# Editing an antibody Fv against a DUF302 protein

A glutamate near the C-terminus of the target, a DUF302 domain-containing protein from Bacteroidota, sits in a loop where the heavy chain (HC) and light chain (LC) of an antibody Fv converge. Every structure and binding outcome here is computed, not measured.

Target sequence: MNTGNYYFSTRINGTFEEGEARLREALQAESFGIVSEIDFKSKMQEKLGATIRPYKILGACQVQSAFKALQHEPFIGLLMPCNTVIRESEDGVIEIAVVDTMMTMATVKNADLKCIADEVRLKLQKVILRIEGELE

Starting Fv: VH: QVQLVESGGGVVQPGRSLRLSCASSGFTFSSYNMHWVRQPPGKGLEWVAFISYDGSNKYYSDSVKGRFTISRDNSKNTVYLQMNSLRAEDTALYYCARGKKHLRPIGSISYWGQGTLVTVSS VL: EIVLTQSPSSLSASVQDRVTITCRASQVINSYLAWFQQKPGKAPKLLIYAAFILQSGVPSRFRGSGSGTDFTLTISSLQPEDFATYYCQQYVGYTSTFGGGTKVDIK

Backbone model:
């Protein structure tokens, strides 16, 4: 698992479609529902006539954690859902990343959210570990 | 009930060859990557070799590359280490170890056998 | 080759002491680090993988932390069964290496 400034990520072999299926399965195994989906390759072709490599955003939500967060911070929806990304890199390798909720929640400066963010962060790290095959 | 049982260790002269076997049970062998790790008497652990679950990828430490070959037979639930051109510094207890099924090059090691002793001496 | 330097190479401690062992990598290994415990005459046992994930059946007094190049194994309250040698292992790429080990002895 790679740790970035605002994300956790991994690189995997296989097709984009295989990687997306693994991401969806890992999210479900950690009790995330997918509440939004953006296909940027299709969107860029449609809006600009531009061609990019496959790039998809899956907005993941754990409903119980989201409900608790809404009770503590009226504008928390600006930082939800938990976005995940699957993309094809320039070398043809599939990359998957999930947001680091501690980095996004730090800007809110609301202590009531810290426990919720910590719990969600661990589950998102486990999503990456499941995709890597480390967590069974 | 994961079991890994190494065999084929013994005393051999330098320059000779030896083949280690590791019989496995208690898990779906074809779903797991496998390792060999050695430990010279009274010394630390040294990673030796890796083979992917389907045998398609094999990796070696620099100390054994070109001399040792890892292989597996998924129909027999067995991993092998062919050791050629043995040297005194190859003397060690050789562990068979189970990794995890992994989309990365190498994953963590989860289970270990009890080892088989290889002694290379004149 | 990625070199893992463990510190200290040995230590003496009493039951219920807090014990800290470090592992430093010669280059960035992200979170691809495992910790093993080995008792004399026995095979190593996995304690921690992915730098911080506790293996199933391992007591919660063991904790892994760190990322990048600097990693720590902490035993919060040392027990009689914890006197052993501890090894770190990196698995970031196509080869793997172990640290030199840290022997934890009774004081």
């Amino acid at each position: 698992m790679n740790t970035g400034n605002y994300y956790f990520s991994t690189r995997i072999n296989g097709t984009f479609e295989e990687g997306e299926a693994r991401l969806r399965e890992a999210l479900q195994a950690e009790s995330f529902g997918i509440v939004s989906e953006i296909d940027f390759k299709s969107k860029m072709q449609e809006k600009l006539g531009a061609t990019i490599r496959p790039y998809k955003i899956l907005g993941a939500c754990q409903v119980q954690s989201a409900f608790k967060a809404l009770q503590h911070e009226p504008f928390i929806g600006l930082l939800m859902p938990c976005n995940t990304v699957i993309r094809e890199s320039e070398d043809g390798v599939i990359e998957i990343a999930v947001v680091d909720t501690m980095m996004t929640m730090a800007t809110v400066k609301n202590a009531d959210l810290k426990c919720i963010a910590d719990e969600v962060r661990l589950k998102l790290q486990k999503v990456i570990l499941r995709i890597e095959g480390e967590l069974e | 009930q994961v079991q890994l049982v190494e065999s084929g260790g013994g005393v051999v002269q330098p320059g000779r060859s030896l083949r280690l076997s590791c019989a496995s049970s208690g898990f779906t062998f074809s779903s797991y990557n496998m390792h060999w790790v050695r430990q010279p008497p009274g010394k630390g652990l040294e990673w030796v070799a890796f083979i992917s679950y389907d045998g398609s990828n094999k990796y070696y430490s620099d100390s054994v590359k070109g001399r040792f070959t890892i292989s597996r037979d998924n129909s027999k639930n067995t991993v092998y280490l062919q050791m050629n051109s043995l040297r005194a510094e190859d003397t060690a207890l050789y562990y068979c170890a189970r990794g995890k099924k992994h989309l990365r090059p190498i994953g963590s090691i989860s289970y270990w056998g009890q080892g088989t002793l290889v002694t290379v001496s004149s | 080759e990625i070199v893992l330097t463990q510190s200290p190479s040995s230590l003496s401690a009493s039951v219920q002491d807090r014990v800290t062992i470090t592992c430093r990598a010669s280059q960035v290994i992200n979170s691809y680090l495992a910790w093993f415990q080995q008792k004399p005459g026995k095979a190593p046992k996995l304690l921690i993988y992915a730098a911080f994930i506790l293996q199933s059946g391992v007591p919660s007094r063991f904790r892994g932390s760190g990322s990048g190049t600097d990693f720590t194994l902490t035993i919060s309250s040392l027990q009689p069964e914890d006197f052993a040698t501890y090894y770190c292992q990196q698995y970031v790429g196509y080869t793997s290496t172990f640290g030199g080990g840290t022997k934890v002895d009774i004081k």

Numbering runs sequentially along each chain, and residues without HC or LC belong to the target. That glutamate is E134, contacted by HC K100, HC H102, HC S108, LC Y49 and LC Y91. The site also includes the N-terminal M1 and N2, and the helical R22, Q125, L129 and E132. Each variant is compared with the working design, the best so far.

## LC Y49L + LC F52Y

Briefly, what does LC Y49L + LC F52Y do to predicted binding? It impairs it severely. Framework residue LC Y49 rests against E134, and LC F52 in CDR-L2 against M1 and Q125. The variant cannot be placed reliably, so its contacts are unknown, and either the lost ring or the added hydroxyl could be responsible.

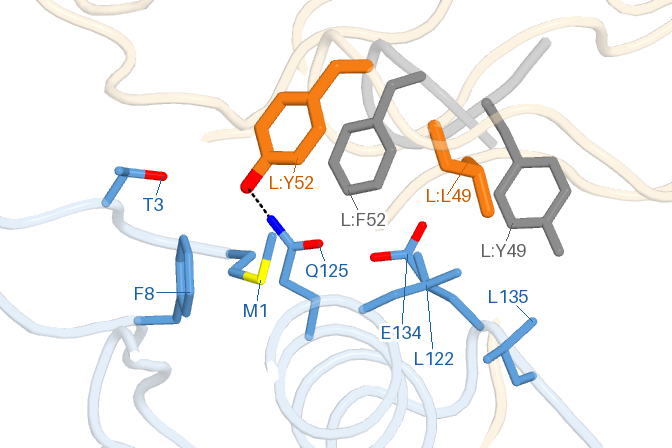
LC Y49L and LC F52Y near M1, Q125 and E134, with old side chains gray, new ones orange and target residues blue. The close-ups each come from a single predicted structure, whose polar contacts are dashed; the text follows the consensus of the predictions, so the two can differ.

## HC L103V + LC F52M

What's the verdict on HC L103V + LC F52M? Unfavourable, with weaker predicted binding. HC L103 in CDR-H3 touches R22 and hydrogen-bonds to E132, backbone to backbone. Valine shortens its reach, while methionine removes the flat ring facing M1 and Q125. No dependable binding geometry emerges, and the effects cannot be separated.

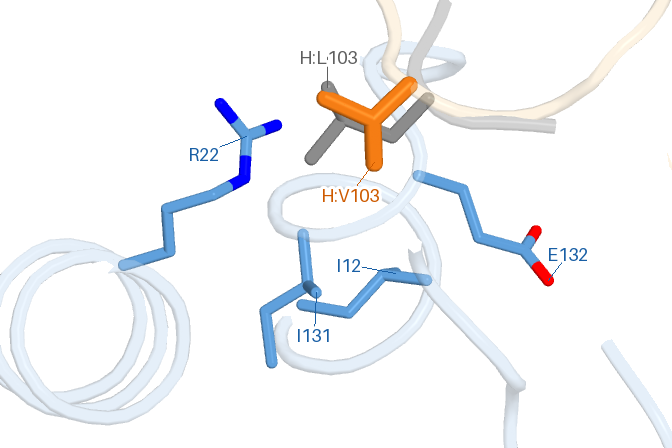
HC L103V beside I12, R22, I131 and E132.

## LC Y32M

Any predicted binding penalty from LC Y32M? Yes, a large one. This CDR-L1 tyrosine lies against M1 and E132, hydrogen-bonding to the M1 backbone and to E132. Methionine has neither ring nor hydroxyl, which may be why the variant finds no convincing position on the target.

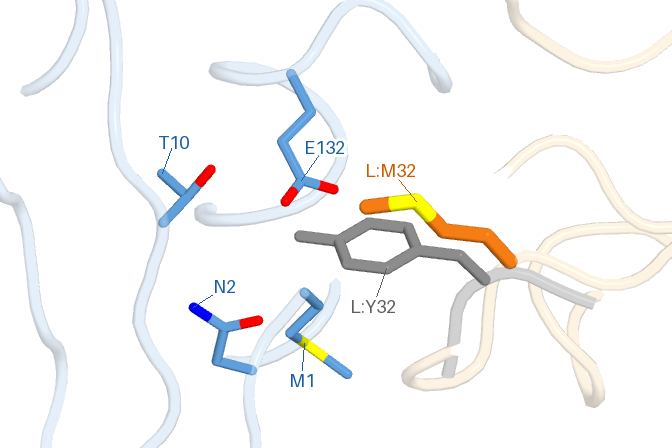
LC Y32M beside M1, N2 and E132.

## HC R104I

Is HC R104I harmful or helpful? Very helpful, the prediction suggests. The CDR-H3 arginine's salt bridge with E132 disappears, but isoleucine still nestles against that residue. Next door, the backbone of HC L103 gains hydrogen bonding to N13. A compact, branched side chain may settle the loop better than a long, flexible one. HC R104I joins the working design.

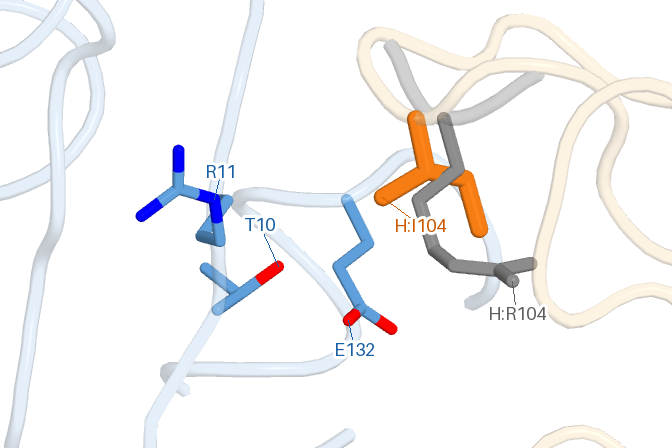
HC R104I beside T10, R11 and E132.

## HC L103K + HC I104G

What's the likely effect of HC L103K + HC I104G? Likely a large loss in predicted binding. HC L103 now touches I12 and R22, with its backbone bonded to N13 and E132. Lysine brings positive charge toward R22, and glycine removes the side chain resting on E132. The complex becomes too uncertain to implicate either edit.

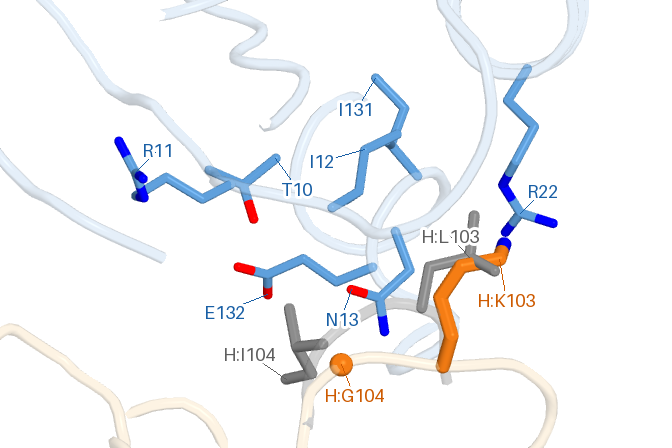
HC L103K and HC I104G, laid onto the earlier design's pose, near I12, N13, R22 and E132.

## HC K100R

Is HC K100R positive, negative or null for predicted affinity? Null, most likely. In CDR-H3, arginine preserves lysine's packing against E134 and its hydrogen bond to that residue's backbone, and adds a salt bridge. Elsewhere, LC N30 loses its hydrogen bond to N2, perhaps offsetting the gain. The working design keeps lysine.

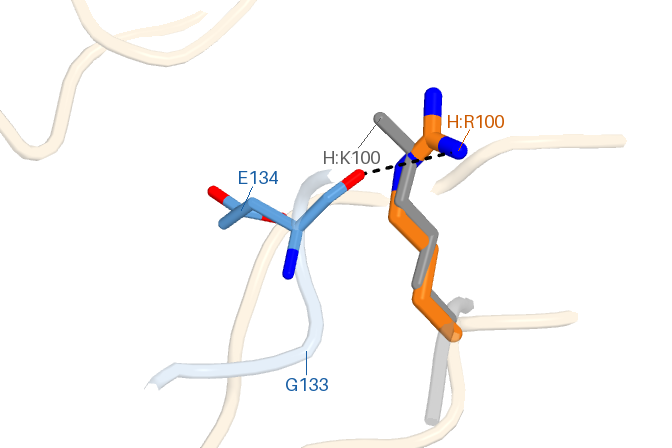
HC K100R beside G133 and E134.

## HC N33R + HC K100R

Briefly, how does HC N33R + HC K100R affect modelled binding? It impairs it. HC position 33, in CDR-H1, makes no lasting target contact with either side chain. HC R100 now only grazes E134, HC H102 loses its contact with G133 and hydrogen bond to E134, and HC L103 leaves I12. Since HC K100R alone is neutral, the extra arginine may disturb CDR-H3 indirectly.

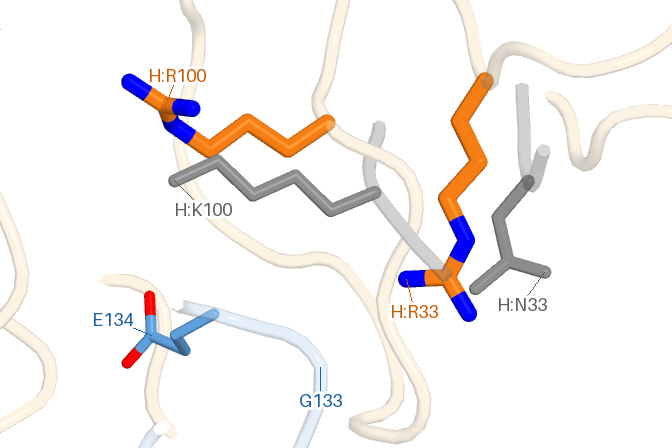
HC N33R and HC K100R, shown with G133 and E134.

## LC N30I + LC F52I

What's the verdict on LC N30I + LC F52I? Strongly unfavourable for predicted binding. LC N30 in CDR-L1 touches and hydrogen-bonds to N2, and isoleucine's side chain cannot make that bond. The ring against M1 and Q125 goes too. Both edits affect contacts with the N-terminus, but without a trustworthy complex, their shares are unknown.

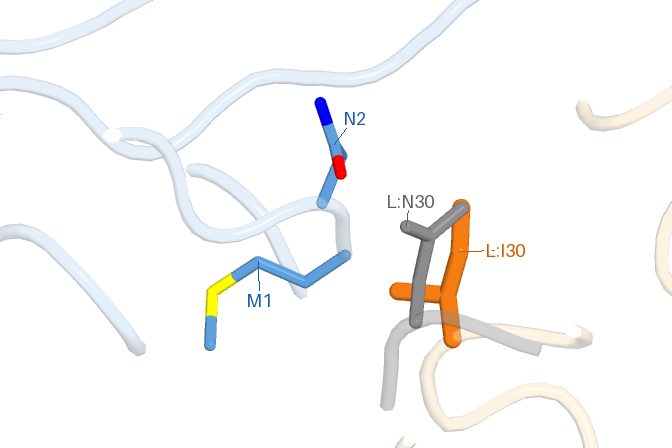
LC N30I beside M1 and N2.

## HC K100R + HC I104G

Any predicted penalty from HC K100R + HC I104G? Yes, a heavy one. The original side chains lie against E134 and E132 respectively, and the variant's placement is unresolved. Arginine alone is tolerated, so suspicion falls on glycine or on the combination.

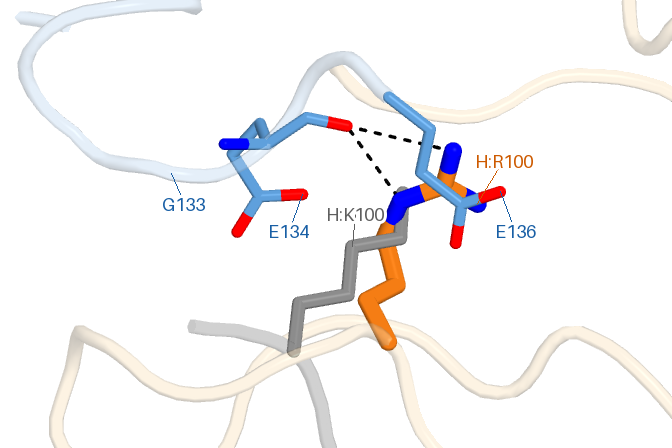
HC K100R near G133, E134 and E136.

## HC K100R + HC I104R

Is HC K100R + HC I104R harmful or helpful? Very harmful, according to the prediction. Arginines replace the lysine at E134 and the isoleucine at E132, yet no credible complex forms despite the complementary charges. This undoes the earlier gain at HC position 104, probably the main cause.

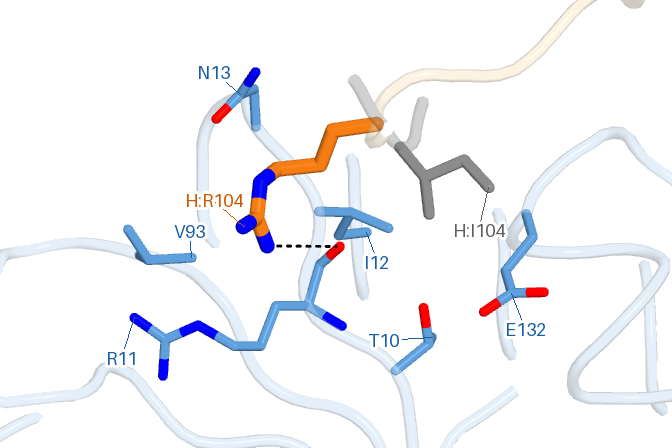
HC I104R near T10, R11, N13 and E132.

## LC Y32T

What's the likely effect of LC Y32T? Likely a steep fall in predicted binding. Threonine keeps a hydroxyl but is probably too short to span M1 and E132 as tyrosine does. As with methionine, the Fv's position becomes uncertain, suggesting that ring and hydroxyl work together.

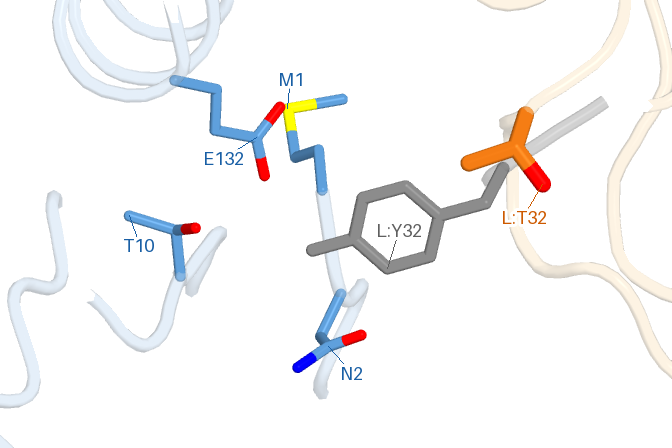
LC Y32T beside M1, N2 and E132.

## HC I104G

Is HC I104G positive, negative or null for predicted affinity? Strongly negative, most likely. Glycine leaves no side chain against E132 and may loosen the loop, and no reliable arrangement is found. This edit alone could account for both earlier losses that include it. Isoleucine's advantage therefore seems to involve more than removing arginine.

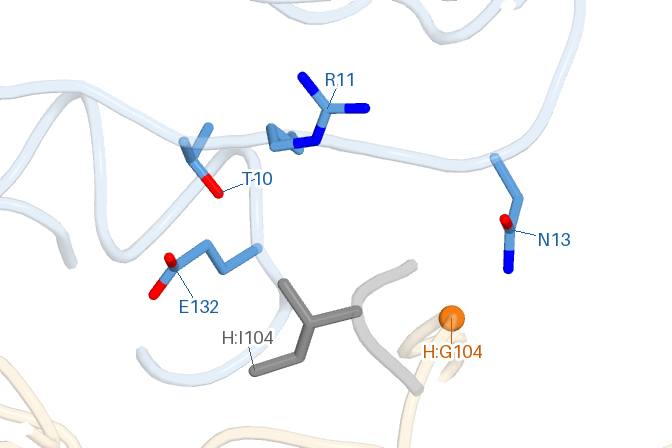
HC I104G, laid onto the earlier design's pose, near T10, R11, N13 and E132.

## LC Y32Q + LC Y49N

Briefly, what does LC Y32Q + LC Y49N do to computed binding? It impairs it greatly. Amides can hydrogen-bond, but lack the broad rings that these tyrosines lay against M1, E132 and E134. The new contacts cannot be established. The result fits the other LC Y32 edits but cannot isolate the role of LC Y49.

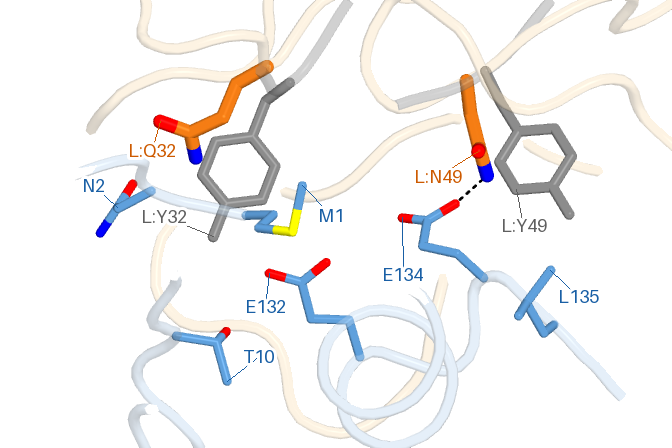
LC Y32Q and LC Y49N near M1, E132 and E134.

## HC K101H

What's the verdict on HC K101H? Very unfavourable, with much weaker predicted binding. This CDR-H3 lysine only brushes E132, G133 and E134, yet with histidine the Fv has no well-defined placement. The contacts don't explain this, though loop shape or lost positive charge might.

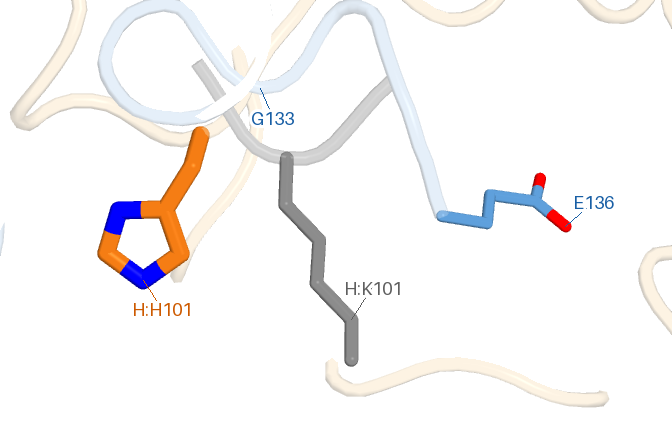
HC K101H near G133 and E136.

## HC L103K + LC I53M

Any predicted binding penalty from HC L103K + LC I53M? None; it's a bonus. HC K103 retains leucine's contacts with I12 and R22 and the backbone bonds to N13 and E132, despite sitting near the like charge of R22. In CDR-L2, LC I53 touches only L129, whereas the longer methionine also reaches K126 and L135. That wider packing plausibly helps, but neither edit is tested alone. Both are kept.

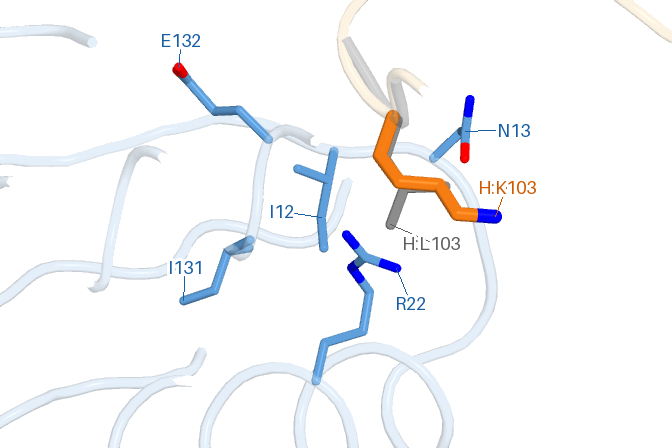
HC L103K beside I12, N13, R22 and E132.

## HC L103K + HC R104I + LC I53M

The best design overall carries these three edits. Its interface is modelled with confidence, and it is predicted to bind far better than the starting Fv.

Final Fv: VH: QVQLVESGGGVVQPGRSLRLSCASSGFTFSSYNMHWVRQPPGKGLEWVAFISYDGSNKYYSDSVKGRFTISRDNSKNTVYLQMNSLRAEDTALYYCARGKKHKIPIGSISYWGQGTLVTVSS VL: EIVLTQSPSSLSASVQDRVTITCRASQVINSYLAWFQQKPGKAPKLLIYAAFMLQSGVPSRFRGSGSGTDFTLTISSLQPEDFATYYCQQYVGYTSTFGGGTKVDIK

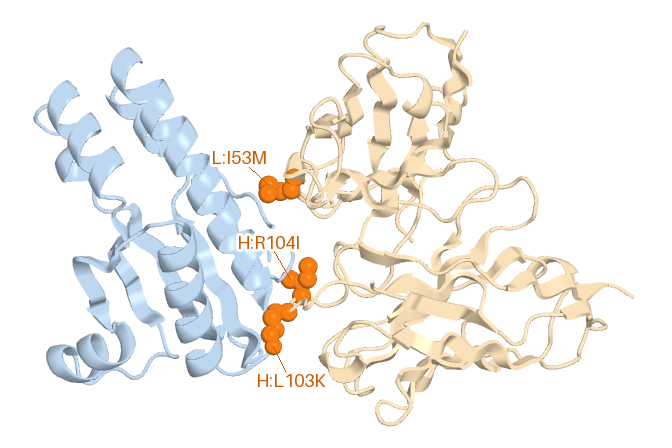
The final complex, with the target pale blue, the binder pale orange and side chains that differ from the start as orange spheres.

So what does this target want from a binder? The predictions favour a hydrogen-bonding network around E134, supplied by HC K100, HC H102, HC S108 and LC Y91, with LC Y49 alongside. At E132, they favour branched, nonpolar packing from HC I104 and a tyrosine at LC position 32 that also reaches M1. HC position 103 bonds through its backbone to N13 and E132, and accommodates leucine or lysine. Methionine at LC position 53 covers K126, L129 and L135, although its benefit is seen only together with HC L103K.

They argue against glycine or arginine at HC position 104, histidine at HC position 101, and replacing LC Y32. LC N30, LC Y49 and LC F52 are also safer kept, though the evidence comes only from paired edits. Despite the glutamates at this site, no edit to arginine improves predicted binding.